# Reshaping a minibinder for a nucleotidyltransferase domain

Our target was a nucleotidyltransferase domain-containing protein from Verrucomicrobiota. Its site combined a helical face bearing exposed hydrophobic side chains with neighbouring strands and an acidic loop.

The target sequence: MDLRPLQELADQQTAARAAARDFARRVREALGERIEWIRLYGSLARGDWMGPDESDVDVAVVVREKTEADVRLVLSLAGEQLLRDGFVFSPRVFAPEEFQRLIDRELRLGRDILEEGVLL

The starting binder, 91 residues long: MSEEEEEELEELKELIKEAIKLYADAFYALYQERESEEEDEDEEVEEASRELKRQARYFIRQFREFAGNPDDIRRFLEEVIDNLARFLGFL

The predicted pose of the binder on its target:
Amino acid sequence: MDLRPLQELADQQTAARAAARDFARRVREALGERIEWIRLYGSLARGDWMGPDESDVDVAVVVREKTEADVRLVLSLAGEQLLRDGFVFSPRVFAPEEFQRLIDRELRLGRDILEEGVLL
Amino acid sequence: MSEEEEEELEELKELIKEAIKLYADAFYALYQERESEEEDEDEEVEEASRELKRQARYFIRQFREFAGNPDDIRRFLEEVIDNLARFLGFL
């Protein structure tokens, strides 16, 4: 049984981070000034990402005055990213007040995004 | 480019667009279920999410293995579209 080479995993992690930056750029192009911030979080941000077959690319998007159309757009861009770069994205889309509720309730998801998250 | 090659390219473009739309629709359906469940994750929603992600990973592995043969890509995309449609209840 072959083990995945350390170099290959490192190259894939680099590519996944680049794909996350590209995804964030495309979201900002689509939603403009309403984007408050976008953060990469989860295993890819922590550095314990296990490759594209085991791990997602977790991204939090906070958009002011969030609408259903905004969520559909972000999810469509994630689907396009799958075809462009081969990584499965797991975006979470919040209005600012929705994200603030995660923080106020001290939920793990909110802590993971703020403490581990990398601004994109 | 011949007329046949142009028609084939347009068919592939449409299949790709449909696959993207169906993935987006599938993930949006799961997003709506999560939004109604605040932070507590419904086990059924999480299992559906894992299955959809497993299918997406299968899709990308198959797509990367094709050597640009249009017929192979077409058949693969049609399989993906069919699987996503069944997931969404279109059949």

All structures and binding effects here were computed rather than measured, and experiments might tell a different story.

Let's get our bearings. The binder's first helix laid I16, I20, A24 and Y28 along the target's helical face, from L83 back to E68. Its second helix presented K53, R57 and R61 to the acidic loop around the target's D53 and D56. Each variant carried one or more swaps in the binder and was compared with the baseline, the best design up to that point.

## E39G

We begin with E39G, which left predicted affinity about the same. Neither the glutamate nor the glycine in this binder loop held a steady target contact, so there was apparently little to lose. The starting design remained the baseline.

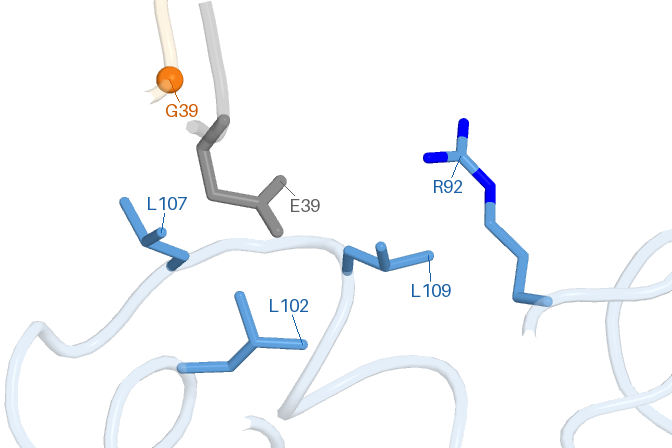
E39G, with the old side chain gray, the new residue orange, and the target's R92, L102, L107 and L109 blue. These views use one predicted model apiece and draw its polar contacts as dashes; only those that persist from model to model count as bonds in the text.

## R57Y

With R57Y, predicted affinity fell. From the second helix, arginine had formed a salt bridge with the target's D56, hydrogen-bonded to the backbone of P52 and S55, and rested against D53 and V88. The variant could not be placed reliably. Tyrosine probably lacked the charge and multiple hydrogen-bond donors that suited this loop, and arginine stayed.

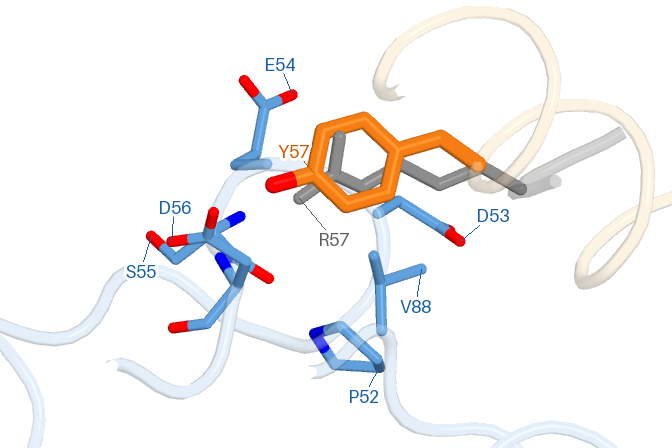
R57Y beside the target's P52 to D56 and V88.

## E47R

E47R also lowered predicted affinity and was dropped. This second-helix glutamate had no lasting contact with the target, yet with arginine the binding arrangement became uncertain. The contacts did not explain the loss.

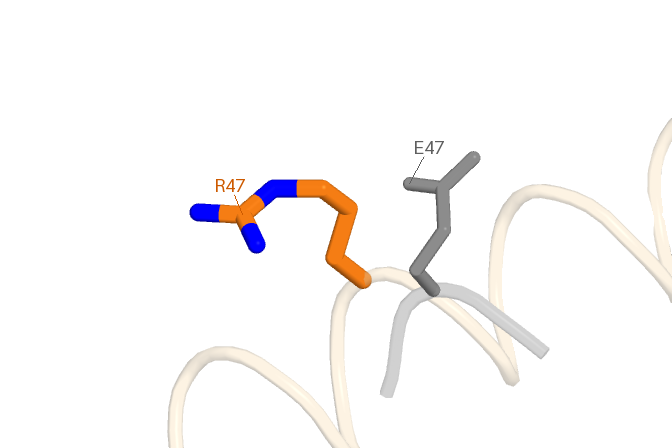
E47R, with no target residue near enough to draw.

## M1N

Predicted affinity hardly moved with M1N. At the binder's amino terminus, neither methionine nor asparagine engaged the target steadily, and the baseline was unchanged.

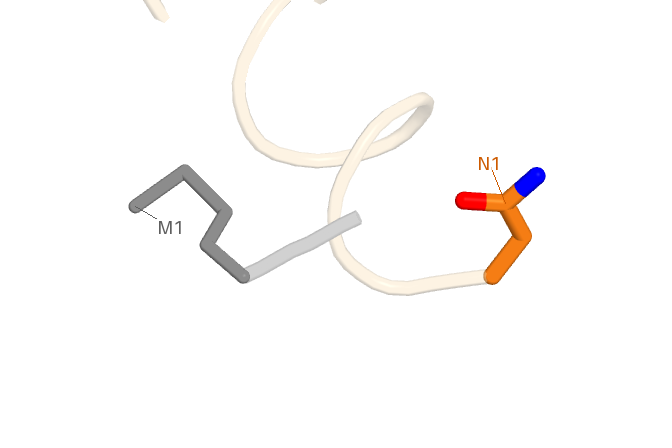
M1N, with the old binder overlaid on the new pose and no target residue within drawing range.

## F59I

Next came F59I, and predicted affinity fell. The second-helix phenylalanine had only grazed the target's L82 and L83, and isoleucine yielded no dependable complex. Perhaps the ring supported the binder's own packing, which a smaller, branched side chain could disturb. The swap was discarded.

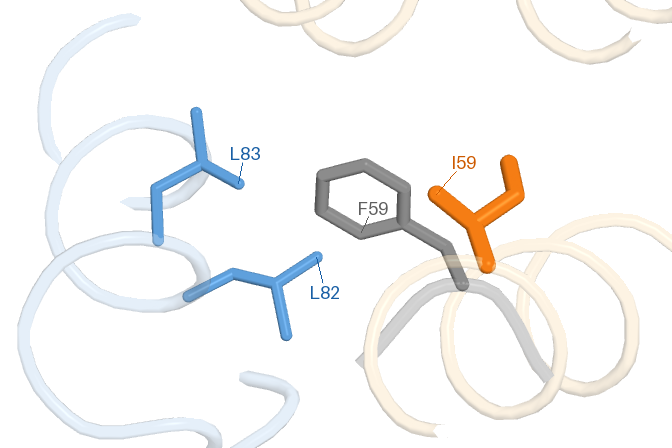
F59I near the target's L82 and L83.

## K53N

K53N brought a fall in predicted affinity. Lysine had reached from the second helix to form a salt bridge with the target's D56, hydrogen-bond to S90 and lie against V88. Asparagine's placement was unresolved, but being short and neutral, it presumably could not do all those jobs. Lysine was retained.

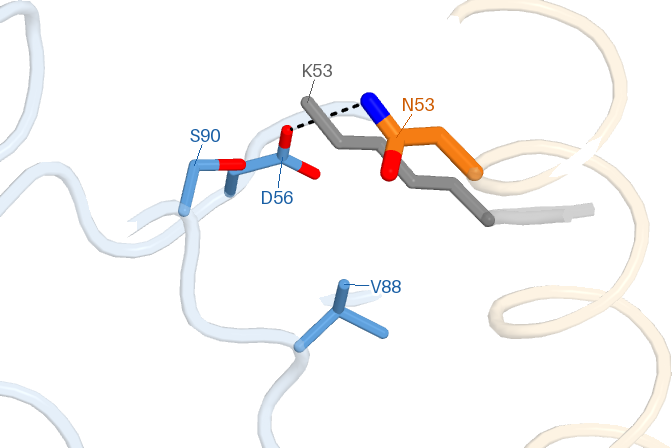
K53N with the target's D56, V88 and S90.

## I20V+E39I+R64Y

Predicted affinity fell for I20V+E39I+R64Y, so the baseline stood. On the first helix, I20 had nestled against the target's G79 and L83. On the second, R64 had hydrogen-bonded to the backbone of the target's D85, while the binder's E39 had no steady partner. Valine shortens a hydrophobic side chain and tyrosine removes a flexible, charged donor, but with combined swaps and an uncertain structure, we cannot assign blame.

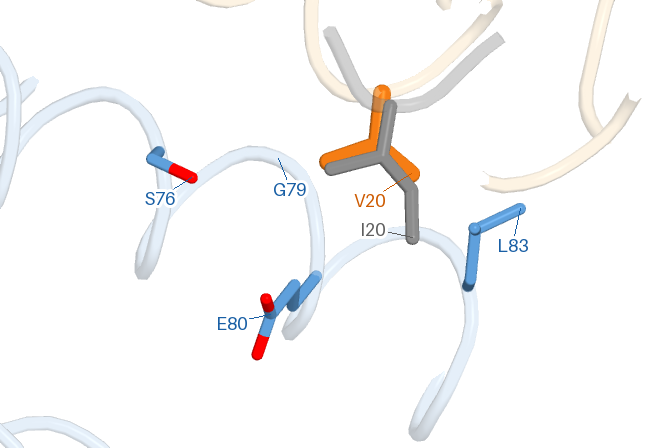
I20V facing the target's S76, G79, E80 and L83.

## R57N+R61H

The pair R57N+R61H sent predicted affinity down sharply and was not kept. Both second-helix arginines had formed salt bridges, R57 with the target's D56 and R61 with its D53. No trustworthy pose emerged afterwards. Asparagine is neutral and histidine usually is, so the binder probably lost much of its attraction to the acidic loop.

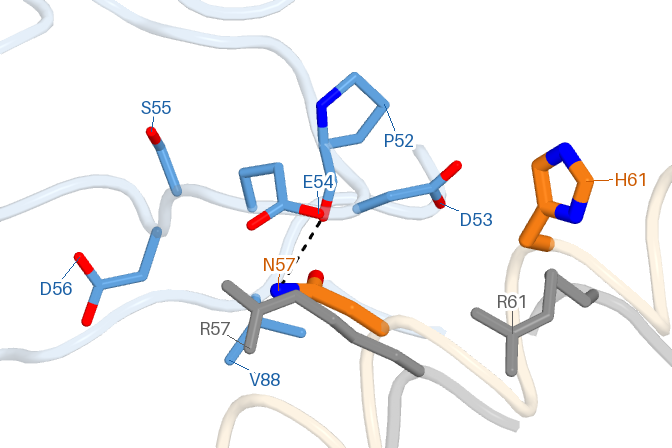
R57N+R61H alongside the target's P52 to D56 and V88.

## I16N

After I16N, predicted affinity was lower, and isoleucine stayed. It had packed from the first helix against the target's L83. The new contacts could not be established, but a polar amide would be a poor companion for leucine, which may account for the fall.

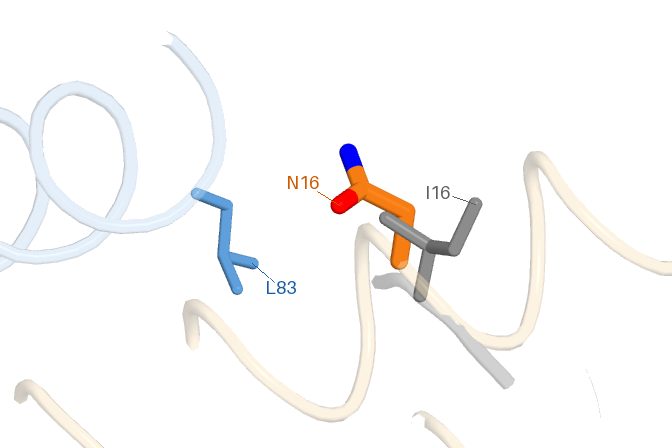
I16N next to the target's L83.

## E39S+R64M

E39S+R64M reduced predicted affinity and was set aside. The loop glutamate had no stable contact to lose, whereas the binder's R64 had donated a hydrogen bond to the backbone of the target's D85. Methionine cannot do that, making it the likelier culprit, although the pose was uncertain and neither swap was tested alone.

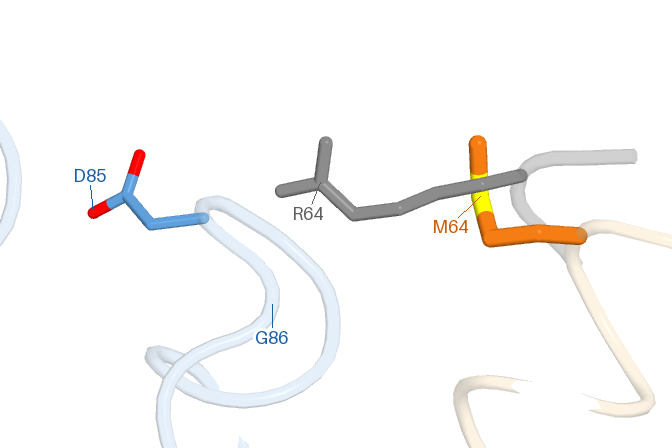
R64M near the target's D85 and G86.

## F27H+E35L+E38N

With F27H+E35L+E38N, predicted affinity fell. On the first helix, F27 had brushed the target's L75, and E35 had paired with its K66 while sitting near the like-charged E98. In the following binder loop, E38 had paired with the target's R105. Removing those acids or making position 27 more polar could have hurt, but there was no reliable structure to consult. None of the swaps was kept.

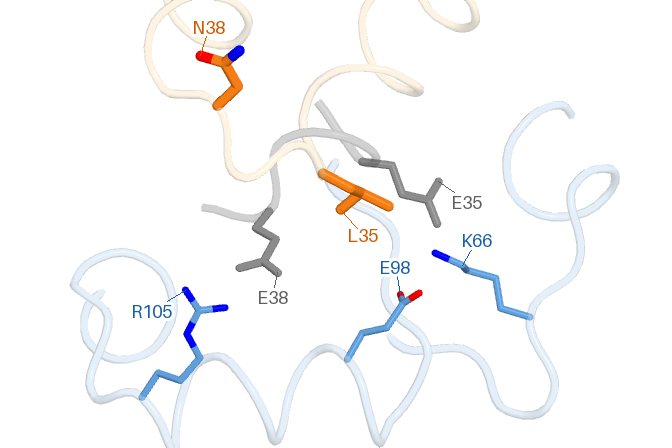
E35L+E38N overlaid on the earlier design's pose, with the target's K66, E98 and R105.

## K53F

K53F lowered predicted affinity, leaving the baseline in place. Phenylalanine could in principle cover the target's V88, but it offers neither lysine's charge for D56 nor a hydrogen bond for S90. That explanation remained an inference, since the complex was poorly defined.

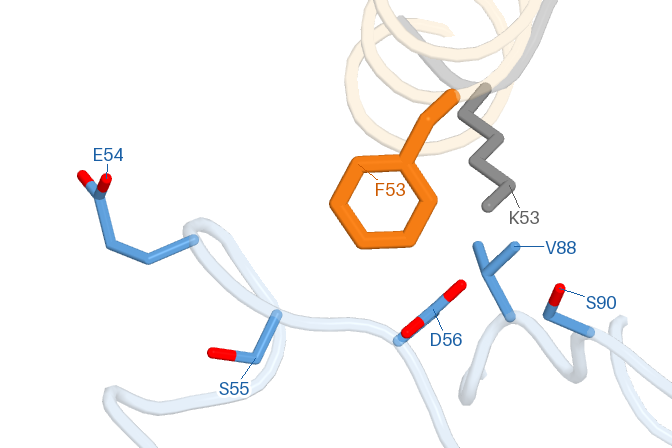
K53F among the target's E54, S55, D56, V88 and S90.

## K53Y

For K53Y, the fall in predicted affinity was large, and the swap was rejected. Again, no convincing pose appeared. An amide, a plain ring and a hydroxyl-bearing ring had now all fallen short, suggesting that lysine's reach and charge mattered beside the target's D56.

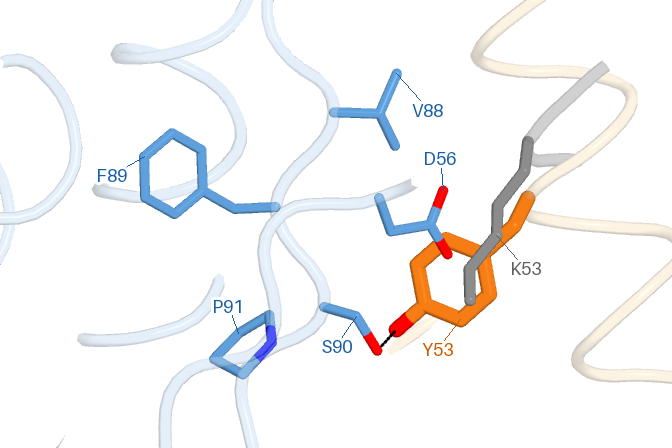
K53Y with the target's D56 and V88 to P91.

## Y28L+K53P+A56Q

Predicted affinity dropped steeply with Y28L+K53P+A56Q, and the baseline held. The binder's Y28 had spread across the target's E68, V71, R72 and L75, hydrogen-bonding to E68. Its second-helix A56 had lightly touched the target's L82 and V88.

The variant's position was unclear, and each swap had a plausible cost. Leucine removed a broad ring, proline removed lysine's charge and might have distorted the helix, and glutamine might have crowded the interface.

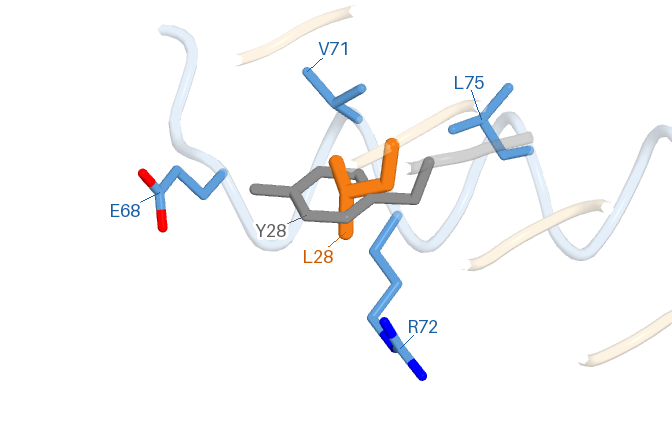
Y28L opposite the target's E68, V71, R72 and L75.

## L12V+Y28F+E41D

With L12V+Y28F+E41D, predicted affinity rose, and this variant became the baseline. Phenylalanine kept the packing against the target's E68, V71, R72 and L75 while giving up the hydrogen bond to E68. Binder positions 12, in the first helix, and 41, in a loop, had no steady target contact before or after.

Notice that other polar contacts vanished too: the binder's Y31 lost its hydrogen bond to the target's V93 backbone, and E35 its salt bridge to the target's K66. The hydroxyl at position 28 seemed dispensable, but the contacts did not explain the gain, and no single swap could claim it.

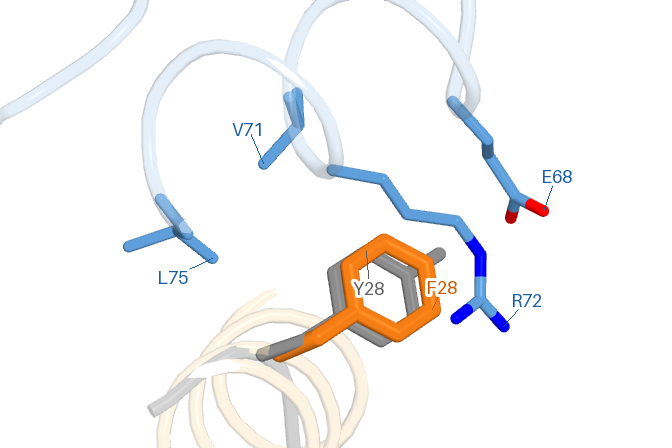
Y28F opposite the target's E68, V71, R72 and L75.

## I20V+F28M

Against that baseline, I20V+F28M cut predicted affinity sharply and was dropped. It shortened the side chain that had met the target's G79 and L83, and removed the ring lying across its E68, V71, R72 and L75. Although the new geometry was unreliable, weakened packing along the first helix was a reasonable explanation.

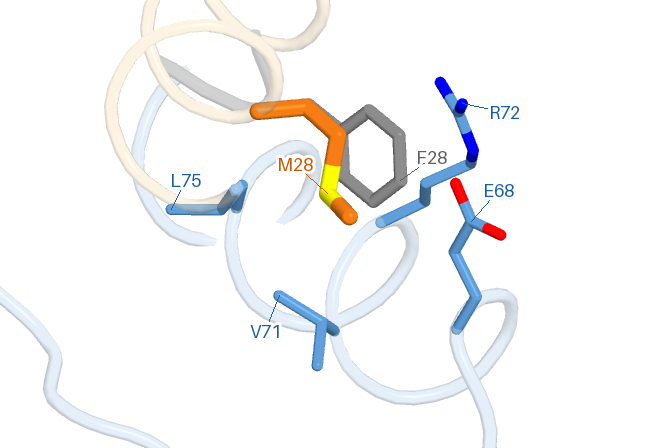
F28M opposite the target's E68, V71, R72 and L75.

## F27M

Next came F27M, and predicted affinity rose sharply. In the baseline, this first-helix phenylalanine now rested on the target's L75, and methionine did the same. The gains appeared nearby, where the binder's Y23 settled against the target's G79, and its R34 against the target's R92. Flexible methionine may have let the helix seat better while preserving hydrophobic contact. The swap joined the baseline.

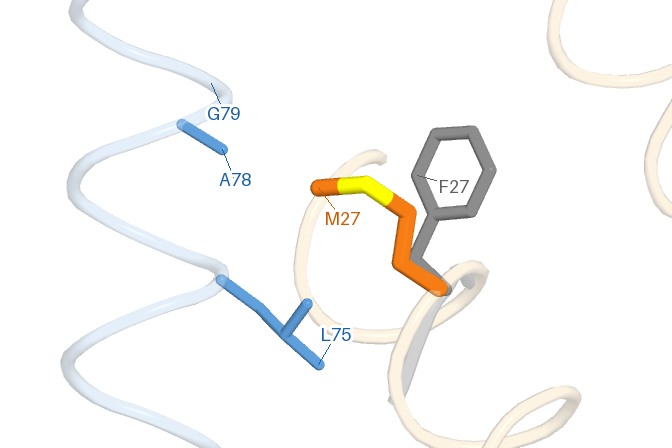
F27M beside the target's L75, A78 and G79.

## M1N+E38G+E43P

M1N+E38G+E43P left predicted affinity essentially level and was not adopted. These positions lay at the binder's terminus, in a loop and early in the second helix. None held a steady target contact before or after, which fitted the outcome. Even E38 had already lost its initial salt bridge to the target's R105.

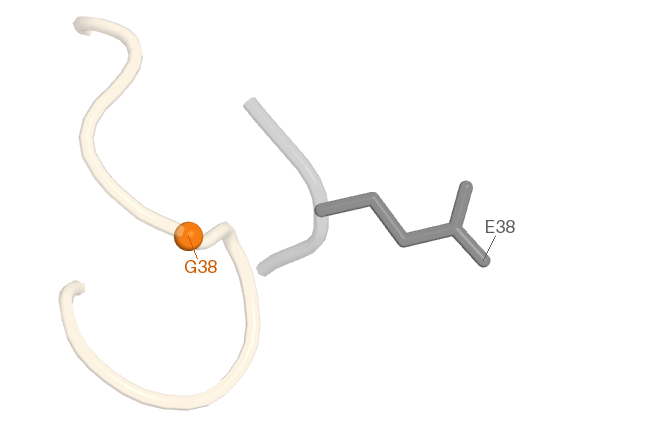
E38G, with no target residue close enough to show.

## E38G+F63L

Predicted affinity rose with E38G+F63L, and both swaps were carried forward. Loop position 38 still had no steady partner. In the second helix, leucine just grazed the target's L83, where phenylalanine had made no lasting contact.

Elsewhere, the binder's F59 gained packing against the target's L82, while its A24, R34 and I60 lost packing against the target's S76, R92 and G86, respectively. Repacking near the target's leucines may have helped, but F63L was never tested alone.

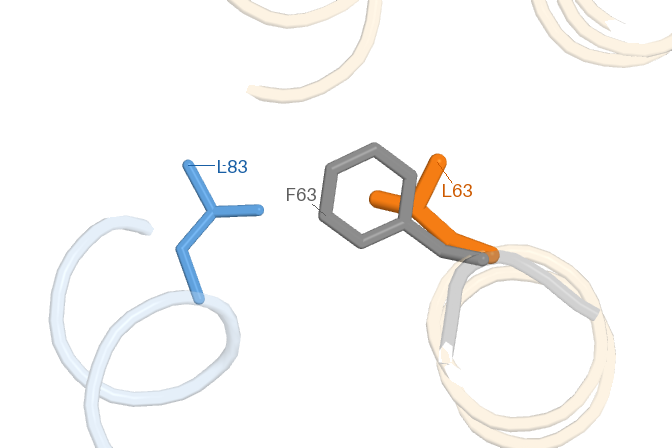
F63L near the target's L83.

## The resulting design

That variant was the overall best. It carried L12V+F27M+Y28F+E38G+E41D+F63L, with a confidently modelled interface and a predicted affinity far above the starting design's.

Its sequence: MSEEEEEELEEVKELIKEAIKLYADAMFALYQERESEGEDDDEEVEEASRELKRQARYFIRQLREFAGNPDDIRRFLEEVIDNLARFLGFL

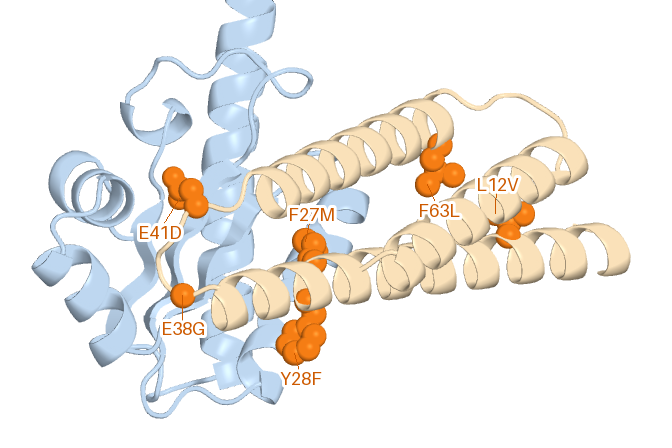
The whole final complex, with the target pale blue, the binder pale orange and side chains that differ from the start as orange spheres.

## What this target wants from a binder

So what should we take away? Along the target's helical face, the predictions favored hydrophobic coverage. The binder's I16, I20, Y23, F59 and I60 covered the target's G79, L82 and L83. Further along, flexible M27 and aromatic F28 met the target's L75, while Y31 packed on its V71 and hydrogen-bonded to its K66. Methionine at binder position 27 had the clearest support, because that swap raised predicted affinity on its own.

At the target's acidic loop, the predictions favored long, positive side chains: the binder's K53 and R57 facing D56, with R61 facing D53. The binder's R64 added hydrogen bonds to the backbone of the target's R84 and D85. Evidence was firmer for positions 53 and 57, since 61 and 64 changed only in combinations. The binder's terminus and loop tolerated several swaps, although its E39 ended up in a salt bridge with the target's R105.

The predictions argued against neutral replacements at binder positions 53 and 57, a polar residue at 16 and, less directly, a shorter side chain at 20 or loss of the ring at 28. They also disfavored E47R and F59I, a reminder that a residue making little contact with the target may still be costly to change.